Fitting a minibinder to an acidic HEAT repeat protein

How does a binder grip a surface covered in carboxylates? Charged and polar groups are already comfortable in water, so a partner has to repay the cost of displacing it. That is the problem posed by this site on a HEAT repeat-containing protein from Halobacteria.

The target, possibly one domain of that protein: MSSRTPTEYVEKATDSSASEADRKEAIHALKTANECDELAAIVRNHDIEAQFRKEALEAMGTSQCDGTLQLLVDEEVLDSDMQSRAVEILDSMQQ

The starting minibinder, 91 residues long: SEEDLYDLLDEFEGEGNPFFKRLKKRFKEKFGKGDLKDKISKHLSPRHYRRLLRDFRMDLKFEAKMKKKGDKKKAARAEKHAERLFDKLIQ

Predicted starting complex, target first:
Amino acid sequence: MSSRTPTEYVEKATDSSASEADRKEAIHALKTANECDELAAIVRNHDIEAQFRKEALEAMGTSQCDGTLQLLVDEEVLDSDMQSRAVEILDSMQQ
Amino acid sequence: SEEDLYDLLDEFEGEGNPFFKRLKKRFKEKFGKGDLKDKISKHLSPRHYRRLLRDFRMDLKFEAKMKKKGDKKKAARAEKHAERLFDKLIQ
Repeated sequence: MSSRTPTEYVEKATDSSASEADRKEAIHALKTANECDELAAIVRNHDIEAQFRKEALEAMGTSQCDGTLQLLVDEEVLDSDMQSRAVEILDSMQQ
Repeated sequence: SEEDLYDLLDEFEGEGNPFFKRLKKRFKEKFGKGDLKDKISKHLSPRHYRRLLRDFRMDLKFEAKMKKKGDKKKAARAEKHAERLFDKLIQ
């Protein structure tokens, strides 16, 4: 029986000892599972390396995450390049 | 850690915000005044819990800011997300 849970993927995505490929795969698993809140927690966490925060932000570009992404844009807590990208993603989903 | 959720709700109680009052009431109804050590979500690792708690605090601060500005739409979005995080934190 599989024991995969959102916690398992979040732990891998944020594990600095894991390979880059494994961490990105875990972020993609969170996307596939529609775990928008966990992706947003990665995006907001400045202790996490920028490449993984950006990967999580791109993963939020789904209809399931549009409300959560809108909240991130509203809050204006992301650095300027990530804020601009979040706006672009959100705009592309609302056309 | 685990006590941070209870302390965080107390931190916001003094603002007279109906949303914060509702969340604190829900917390007390779920856990009562009993031992808080047994109330941690069993589905979240300590690090995962801490990350969601950080986001929950950010949502509460933003909701309060938007409520003061009279921006009901942004306040409501923050409340909806905060309540979803709250549900996960108390699971």

The binder meets the target with helices 3 and 4 and the loop before helix 3. Every structure and every effect on binding described here is computed rather than measured. Each design modifies the working design, meaning the best so far, and is compared with it.

1. Problem: What does D59E, which lengthens an acidic side chain in binder helix 3, do? Solution: Computed binding goes down sharply. D59 forms a salt bridge with target R44 while sitting near the like charge of target E75. The variant has no reliable bound arrangement, so we can only infer that the extra length fits poorly. D59 stays.

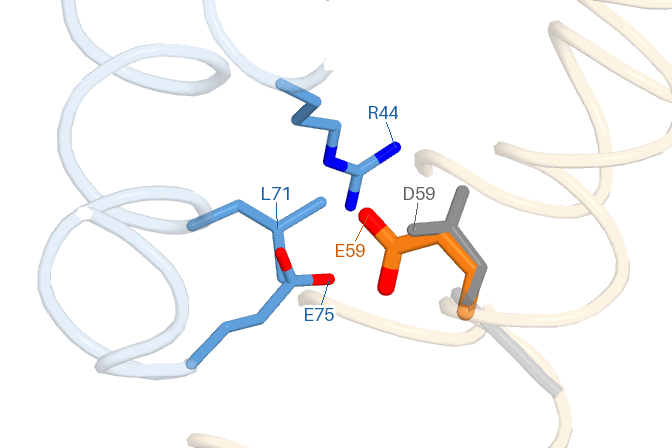
D59E laid onto the earlier pose, with the old side chain gray, the new one orange, and target R44, L71 and E75 blue. In every panel, a dashed line is a polar contact in that particular model; only those that persist from model to model count as bonds in the text.

2. Problem: How does an aromatic ring fare at the same position, with D59Y? Solution: This design is predicted to bind far worse and is dropped. Tyrosine adds bulk and cannot form the salt bridge to target R44, though the complex is too uncertain to show where the ring goes.

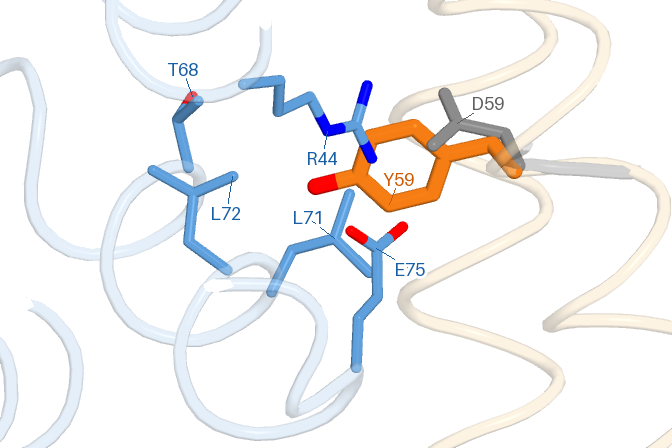
D59Y laid onto the earlier pose, with target R44, T68, L71, L72 and E75.

3. Problem: What follows from D55S, one turn earlier in helix 3? Solution: The change is predicted to boost binding and joins the working design. D55 lies against target A41 and R44, hydrogen bonding with both and forming a salt bridge with R44. Serine only grazes them, while binder R54 now settles against target N45. Perhaps burying the carboxylate costs more than its bonds repay.

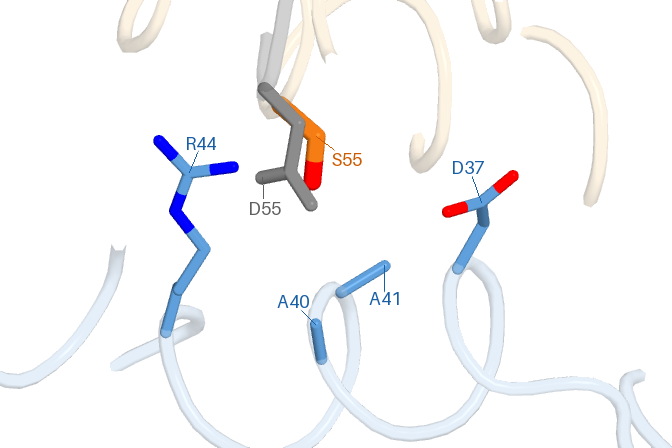
D55S beside target D37, A40, A41 and R44.

4. Problem: With serine now at binder position 55, what does D59E do? Solution: It again makes a far poorer predicted binder, with no trustworthy placement on the target. The nearby serine does not rescue glutamate, so D59 and its salt bridge to target R44 remain.

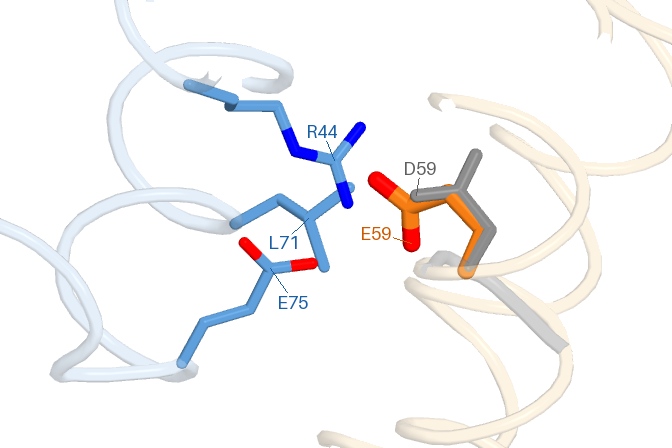
D59E overlaid on the working design's pose, with target R44, L71 and E75.

5. Problem: What happens when M58Q in helix 3 accompanies L85V in helix 4? Solution: The pair is expected to reduce affinity greatly and is discarded. M58 rests against target R44 and V77, whereas glutamine keeps only R44. The shorter valine loses L85's contact with target D37, and binder R54 stops pressing against target N45. Lost nonpolar packing is a plausible cause, but neither change can be blamed alone.

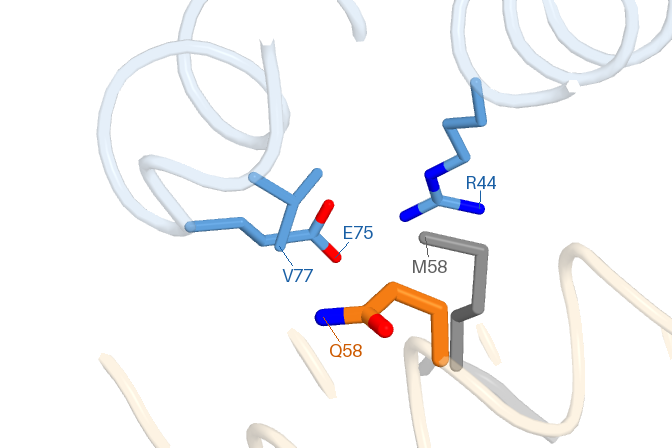
M58Q with target R44, E75 and V77.

6. Problem: How about E13A in helix 1 together with S45D in the loop before helix 3? Solution: Computed binding goes up, and both changes carry forward. Binder position 13 has no lasting target contact either way. Position 45 shifts its hydrogen bond and packing from target E11 to T7. Binder H43 and H48 lose their hydrogen bonds to T7, but H48 gains one to target E38, and binder R51 settles against target V10 and E38. This rearrangement may explain the gain, though the two changes are not separated.

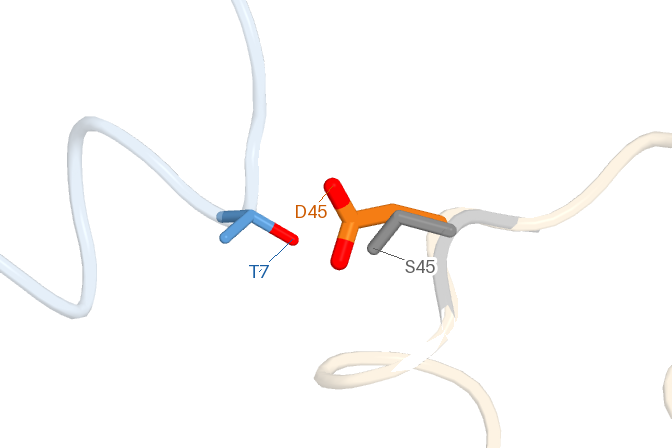
S45D near target T7, with the old binder laid onto the new pose.

7. Problem: What comes of R51K, an exchange of positive side chains in helix 3? Solution: It is predicted to diminish binding severely and is not kept. R51 lies against target V10 and E38 and forms a salt bridge with E38. The lysine variant yields no dependable complex to inspect, but positive charge alone appears insufficient here.

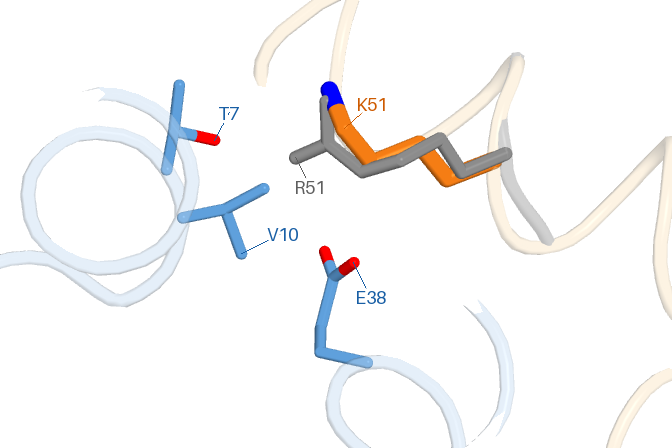
R51K laid onto the earlier pose, with target T7, V10 and E38.

8. Problem: And if that position becomes nonpolar, with R51L? Solution: This is a better predicted binder and becomes the working design. Leucine gives up the salt bridge to target E38 and nestles against target A41, I42 and N45. Binder D45 also shifts toward target E11, holding T7 through its backbone, and binder L52 loses contact with target D37. Leucine probably covers a small hydrophobic patch without the cost of burying a charge.

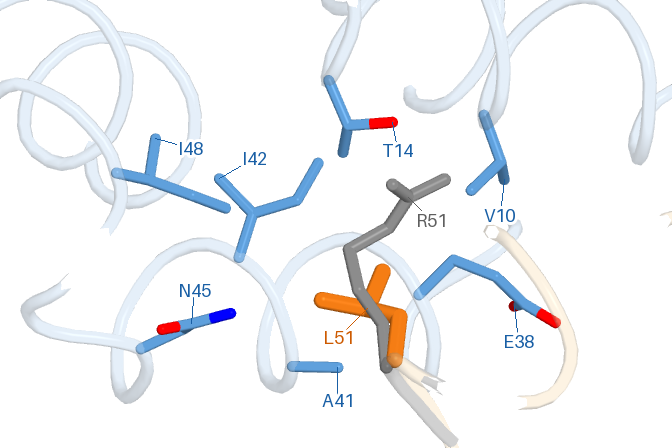
R51L with target V10, T14, E38, A41, I42, N45 and I48, the old binder laid onto the new pose.

9. Problem: What is the effect of R54N, further along helix 3? Solution: Computed binding holds about level, so R54 stays. Arginine hydrogen bonds to target N45 and H46 and pairs with target D47, while asparagine merely brushes N45. Those polar bonds may earn little over what water already supplies.

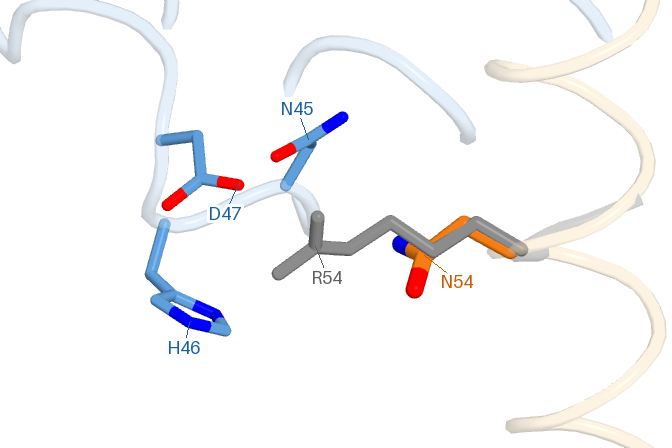
R54N beside target N45, H46 and D47.

10. Problem: What if two helix 3 side chains shrink together, through L51A and R54Q? Solution: The design is predicted to bind much worse and is set aside. Alanine hardly reaches target A41 and N45 and loses I42, while glutamine keeps none of R54's contacts. Binder R47 also trades hydrogen bonds with target E11 and T14 for a salt bridge with D15. Since R54N is tolerated, losing leucine is the likelier cause, although L51A is not tested alone.

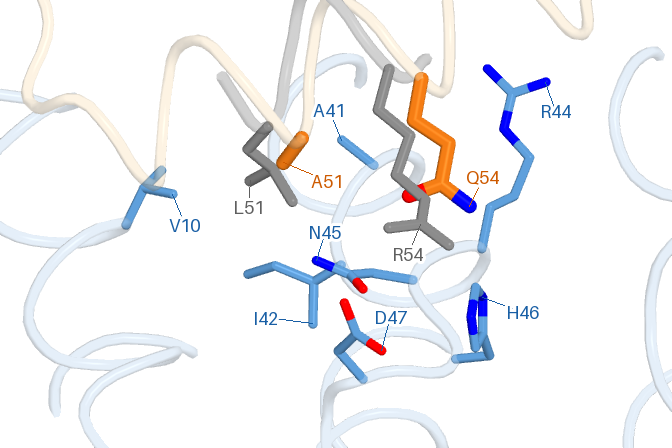
L51A and R54Q with target V10, A41, I42, R44, N45, H46 and D47.

11. Problem: How does H43N, in the loop before helix 3, fare? Solution: Predicted binding is essentially unchanged, and H43 remains. By now histidine only skims target T7, so little is lost when asparagine makes no persistent contact.

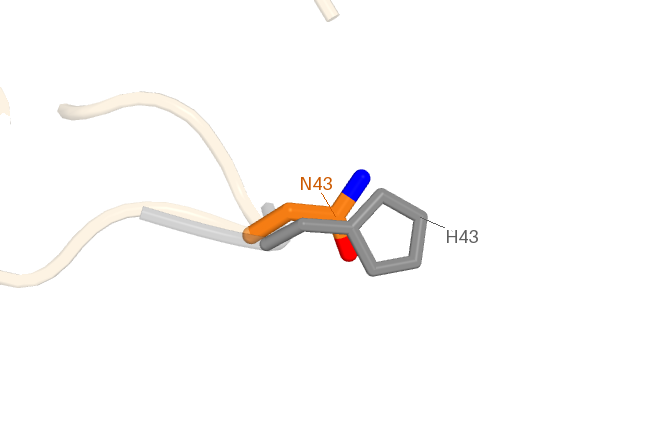
H43N, with no target residue close enough to draw.

12. Problem: What does adding a negative charge to helix 4 with A76E do? Solution: Expected affinity stays about the same, and the change is not adopted. Neither residue engages the target, so the new charge probably sits too far from its acids to matter.

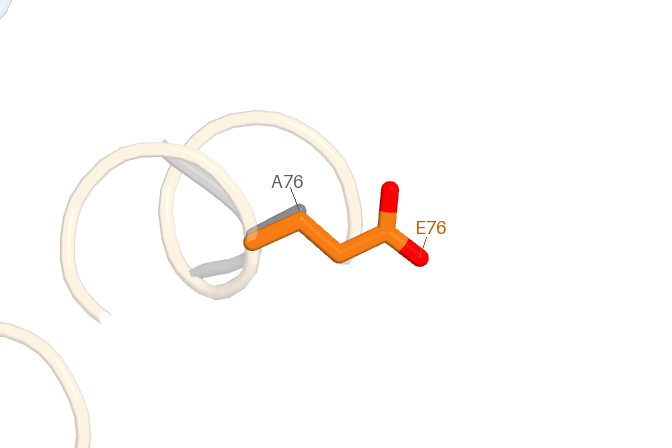
A76E, with no target residue within drawing range.

13. Problem: What about a small, neutral side chain in helix 3, with D59S? Solution: Computed binding hardly moves, and D59 stays. Serine replaces the salt bridge to target R44 with a hydrogen bond and removes the like charge near target E75, effects that may offset each other. Alongside glutamate and tyrosine, this suggests that being short and polar matters more here than being charged.

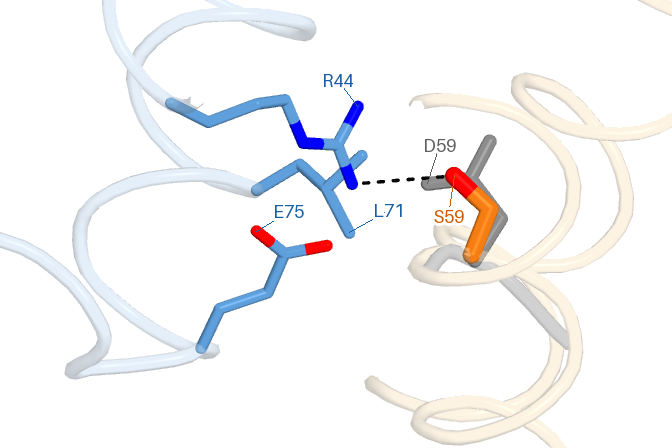
D59S with target R44, L71 and E75.

14. Problem: What results from pairing D45N in the loop with R77K in helix 4? Solution: The design is predicted to bind about as well, and neither change is kept. Asparagine removes the like charge near target E11 and adds hydrogen bonding to target T7. Lysine preserves the salt bridge to target D74 but loses arginine's packing against Q70 and L71. Binder R47 also moves its salt bridge from target E11 to D15. Gains and losses may cancel, or each may be small.

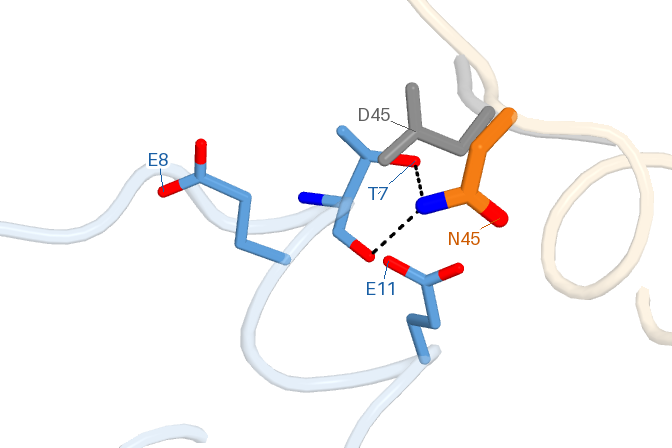
D45N beside target T7, E8 and E11.

15. Problem: What happens when R47A trims a side chain early in helix 3? Solution: Predicted affinity is much the same, and the working design stands. R47 has a salt bridge to target E11, hydrogen bonds to E11 and T14, and packing that extends to D15. Alanine scarcely reaches E11 and T14. The contacts do not explain why so much can go at so little cost.

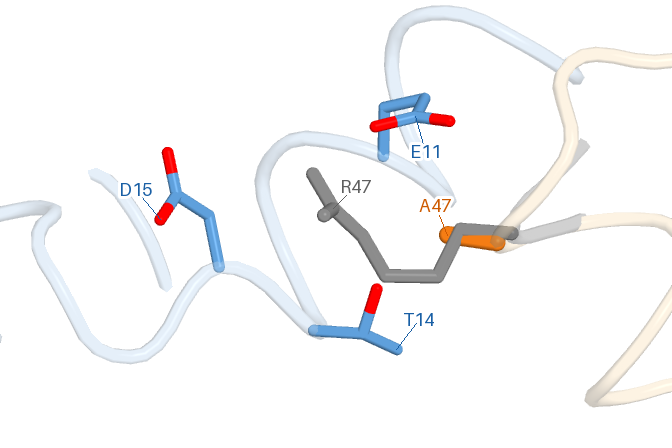
R47A with target E11, T14 and D15.

16. Problem: How does a neutral amide behave there, with R47Q? Solution: Computed binding stays roughly level, so R47 is retained. Glutamine keeps only a hydrogen bond to target T14, which supports the inference that the salt bridge to target E11 is dispensable.

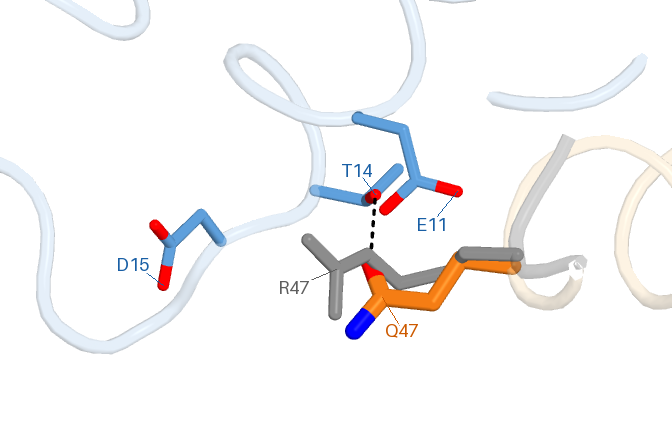
R47Q beside target E11, T14 and D15.

17. Problem: What do H43Q in the loop and R47K in helix 3 do together? Solution: They give a comparable predicted binder and are not carried forward. Glutamine loses histidine's faint touch on target T7, and lysine replaces arginine's network with a hydrogen bond to the backbone of target T14. Binder D45 and H48 lose backbone hydrogen bonds too, suggesting that this end of the interface is forgiving.

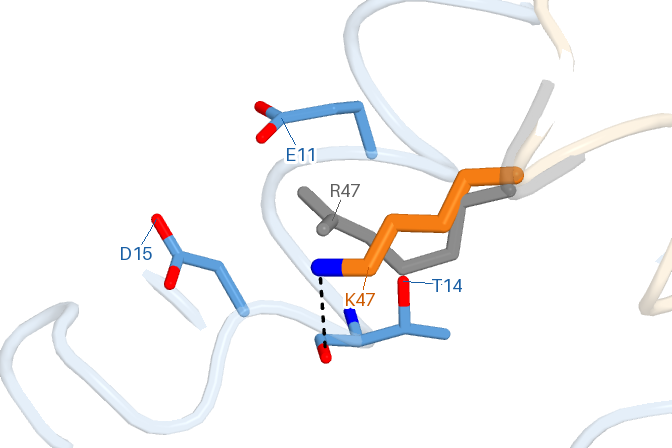
R47K near target E11, T14 and D15.

18. Problem: What does a branched side chain do in the loop, with H43T? Solution: No clear shift in affinity is expected, and H43 stays. Threonine, like histidine, makes only glancing contact with target T7.

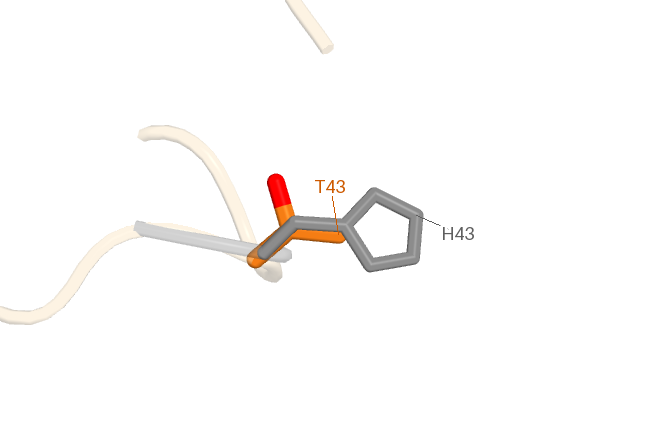
H43T, with no target residue near enough to show.

19. Problem: How does R84K in helix 4 fare? Solution: Predicted binding is about equal, and R84 remains. Lysine keeps the salt bridge to target D37 but loses the packing against it and the hydrogen bond to target T68. A positive charge may be enough at this position.

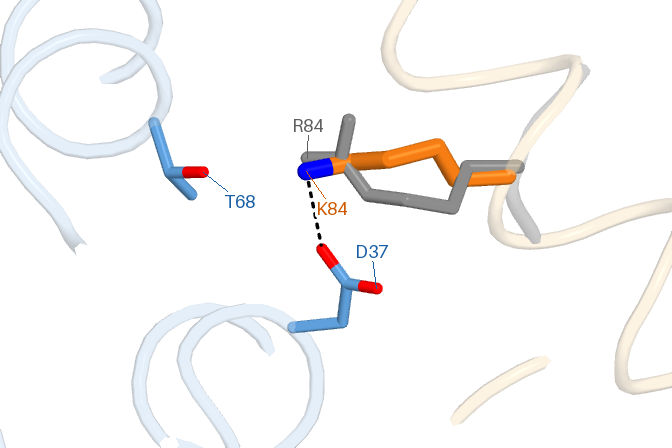
R84K with target D37 and T68.

The best overall is design 8, which carries E13A, S45D, R51L and D55S. It is predicted to bind far better than the start, and its interface is modelled with confidence.

Its sequence: SEEDLYDLLDEFAGEGNPFFKRLKKRFKEKFGKGDLKDKISKHLDPRHYRLLLRSFRMDLKFEAKMKKKGDKKKAARAEKHAERLFDKLIQ

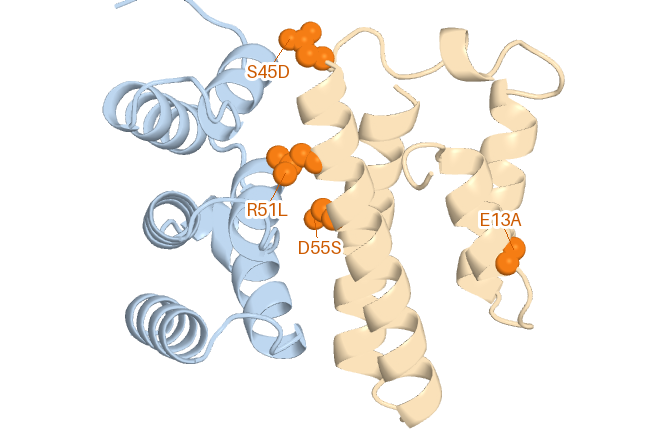
The final complex, with the target pale blue, the binder pale orange and side chains that differ from the start as orange spheres.

What does this target want? The predictions favor close fit along binder helix 3 over a wealth of salt bridges. They favor leucine at 51 against target A41, I42 and N45, serine at 55 beside target A41 and R44, and a short polar residue at 59 facing R44. Binder M58 and L85 are best kept, as are A13 and D45, though the evidence for each comes from paired changes.

In the modelled complex, binder H48 bonds to target T7 and E38, and binder F62 covers target L71, D74 and E75. Binder R77, R84 and K88 supply positive charge to target D74, D37 and the acids nearby. Of these binder positions, only 77 and 84 are varied, and both appear to accept lysine. Binder positions 43, 47 and 76 look permissive, and 54 tolerates asparagine. The predictions argue against glutamate or tyrosine at 59, lysine at 51, and shrinking 51 and 54 together.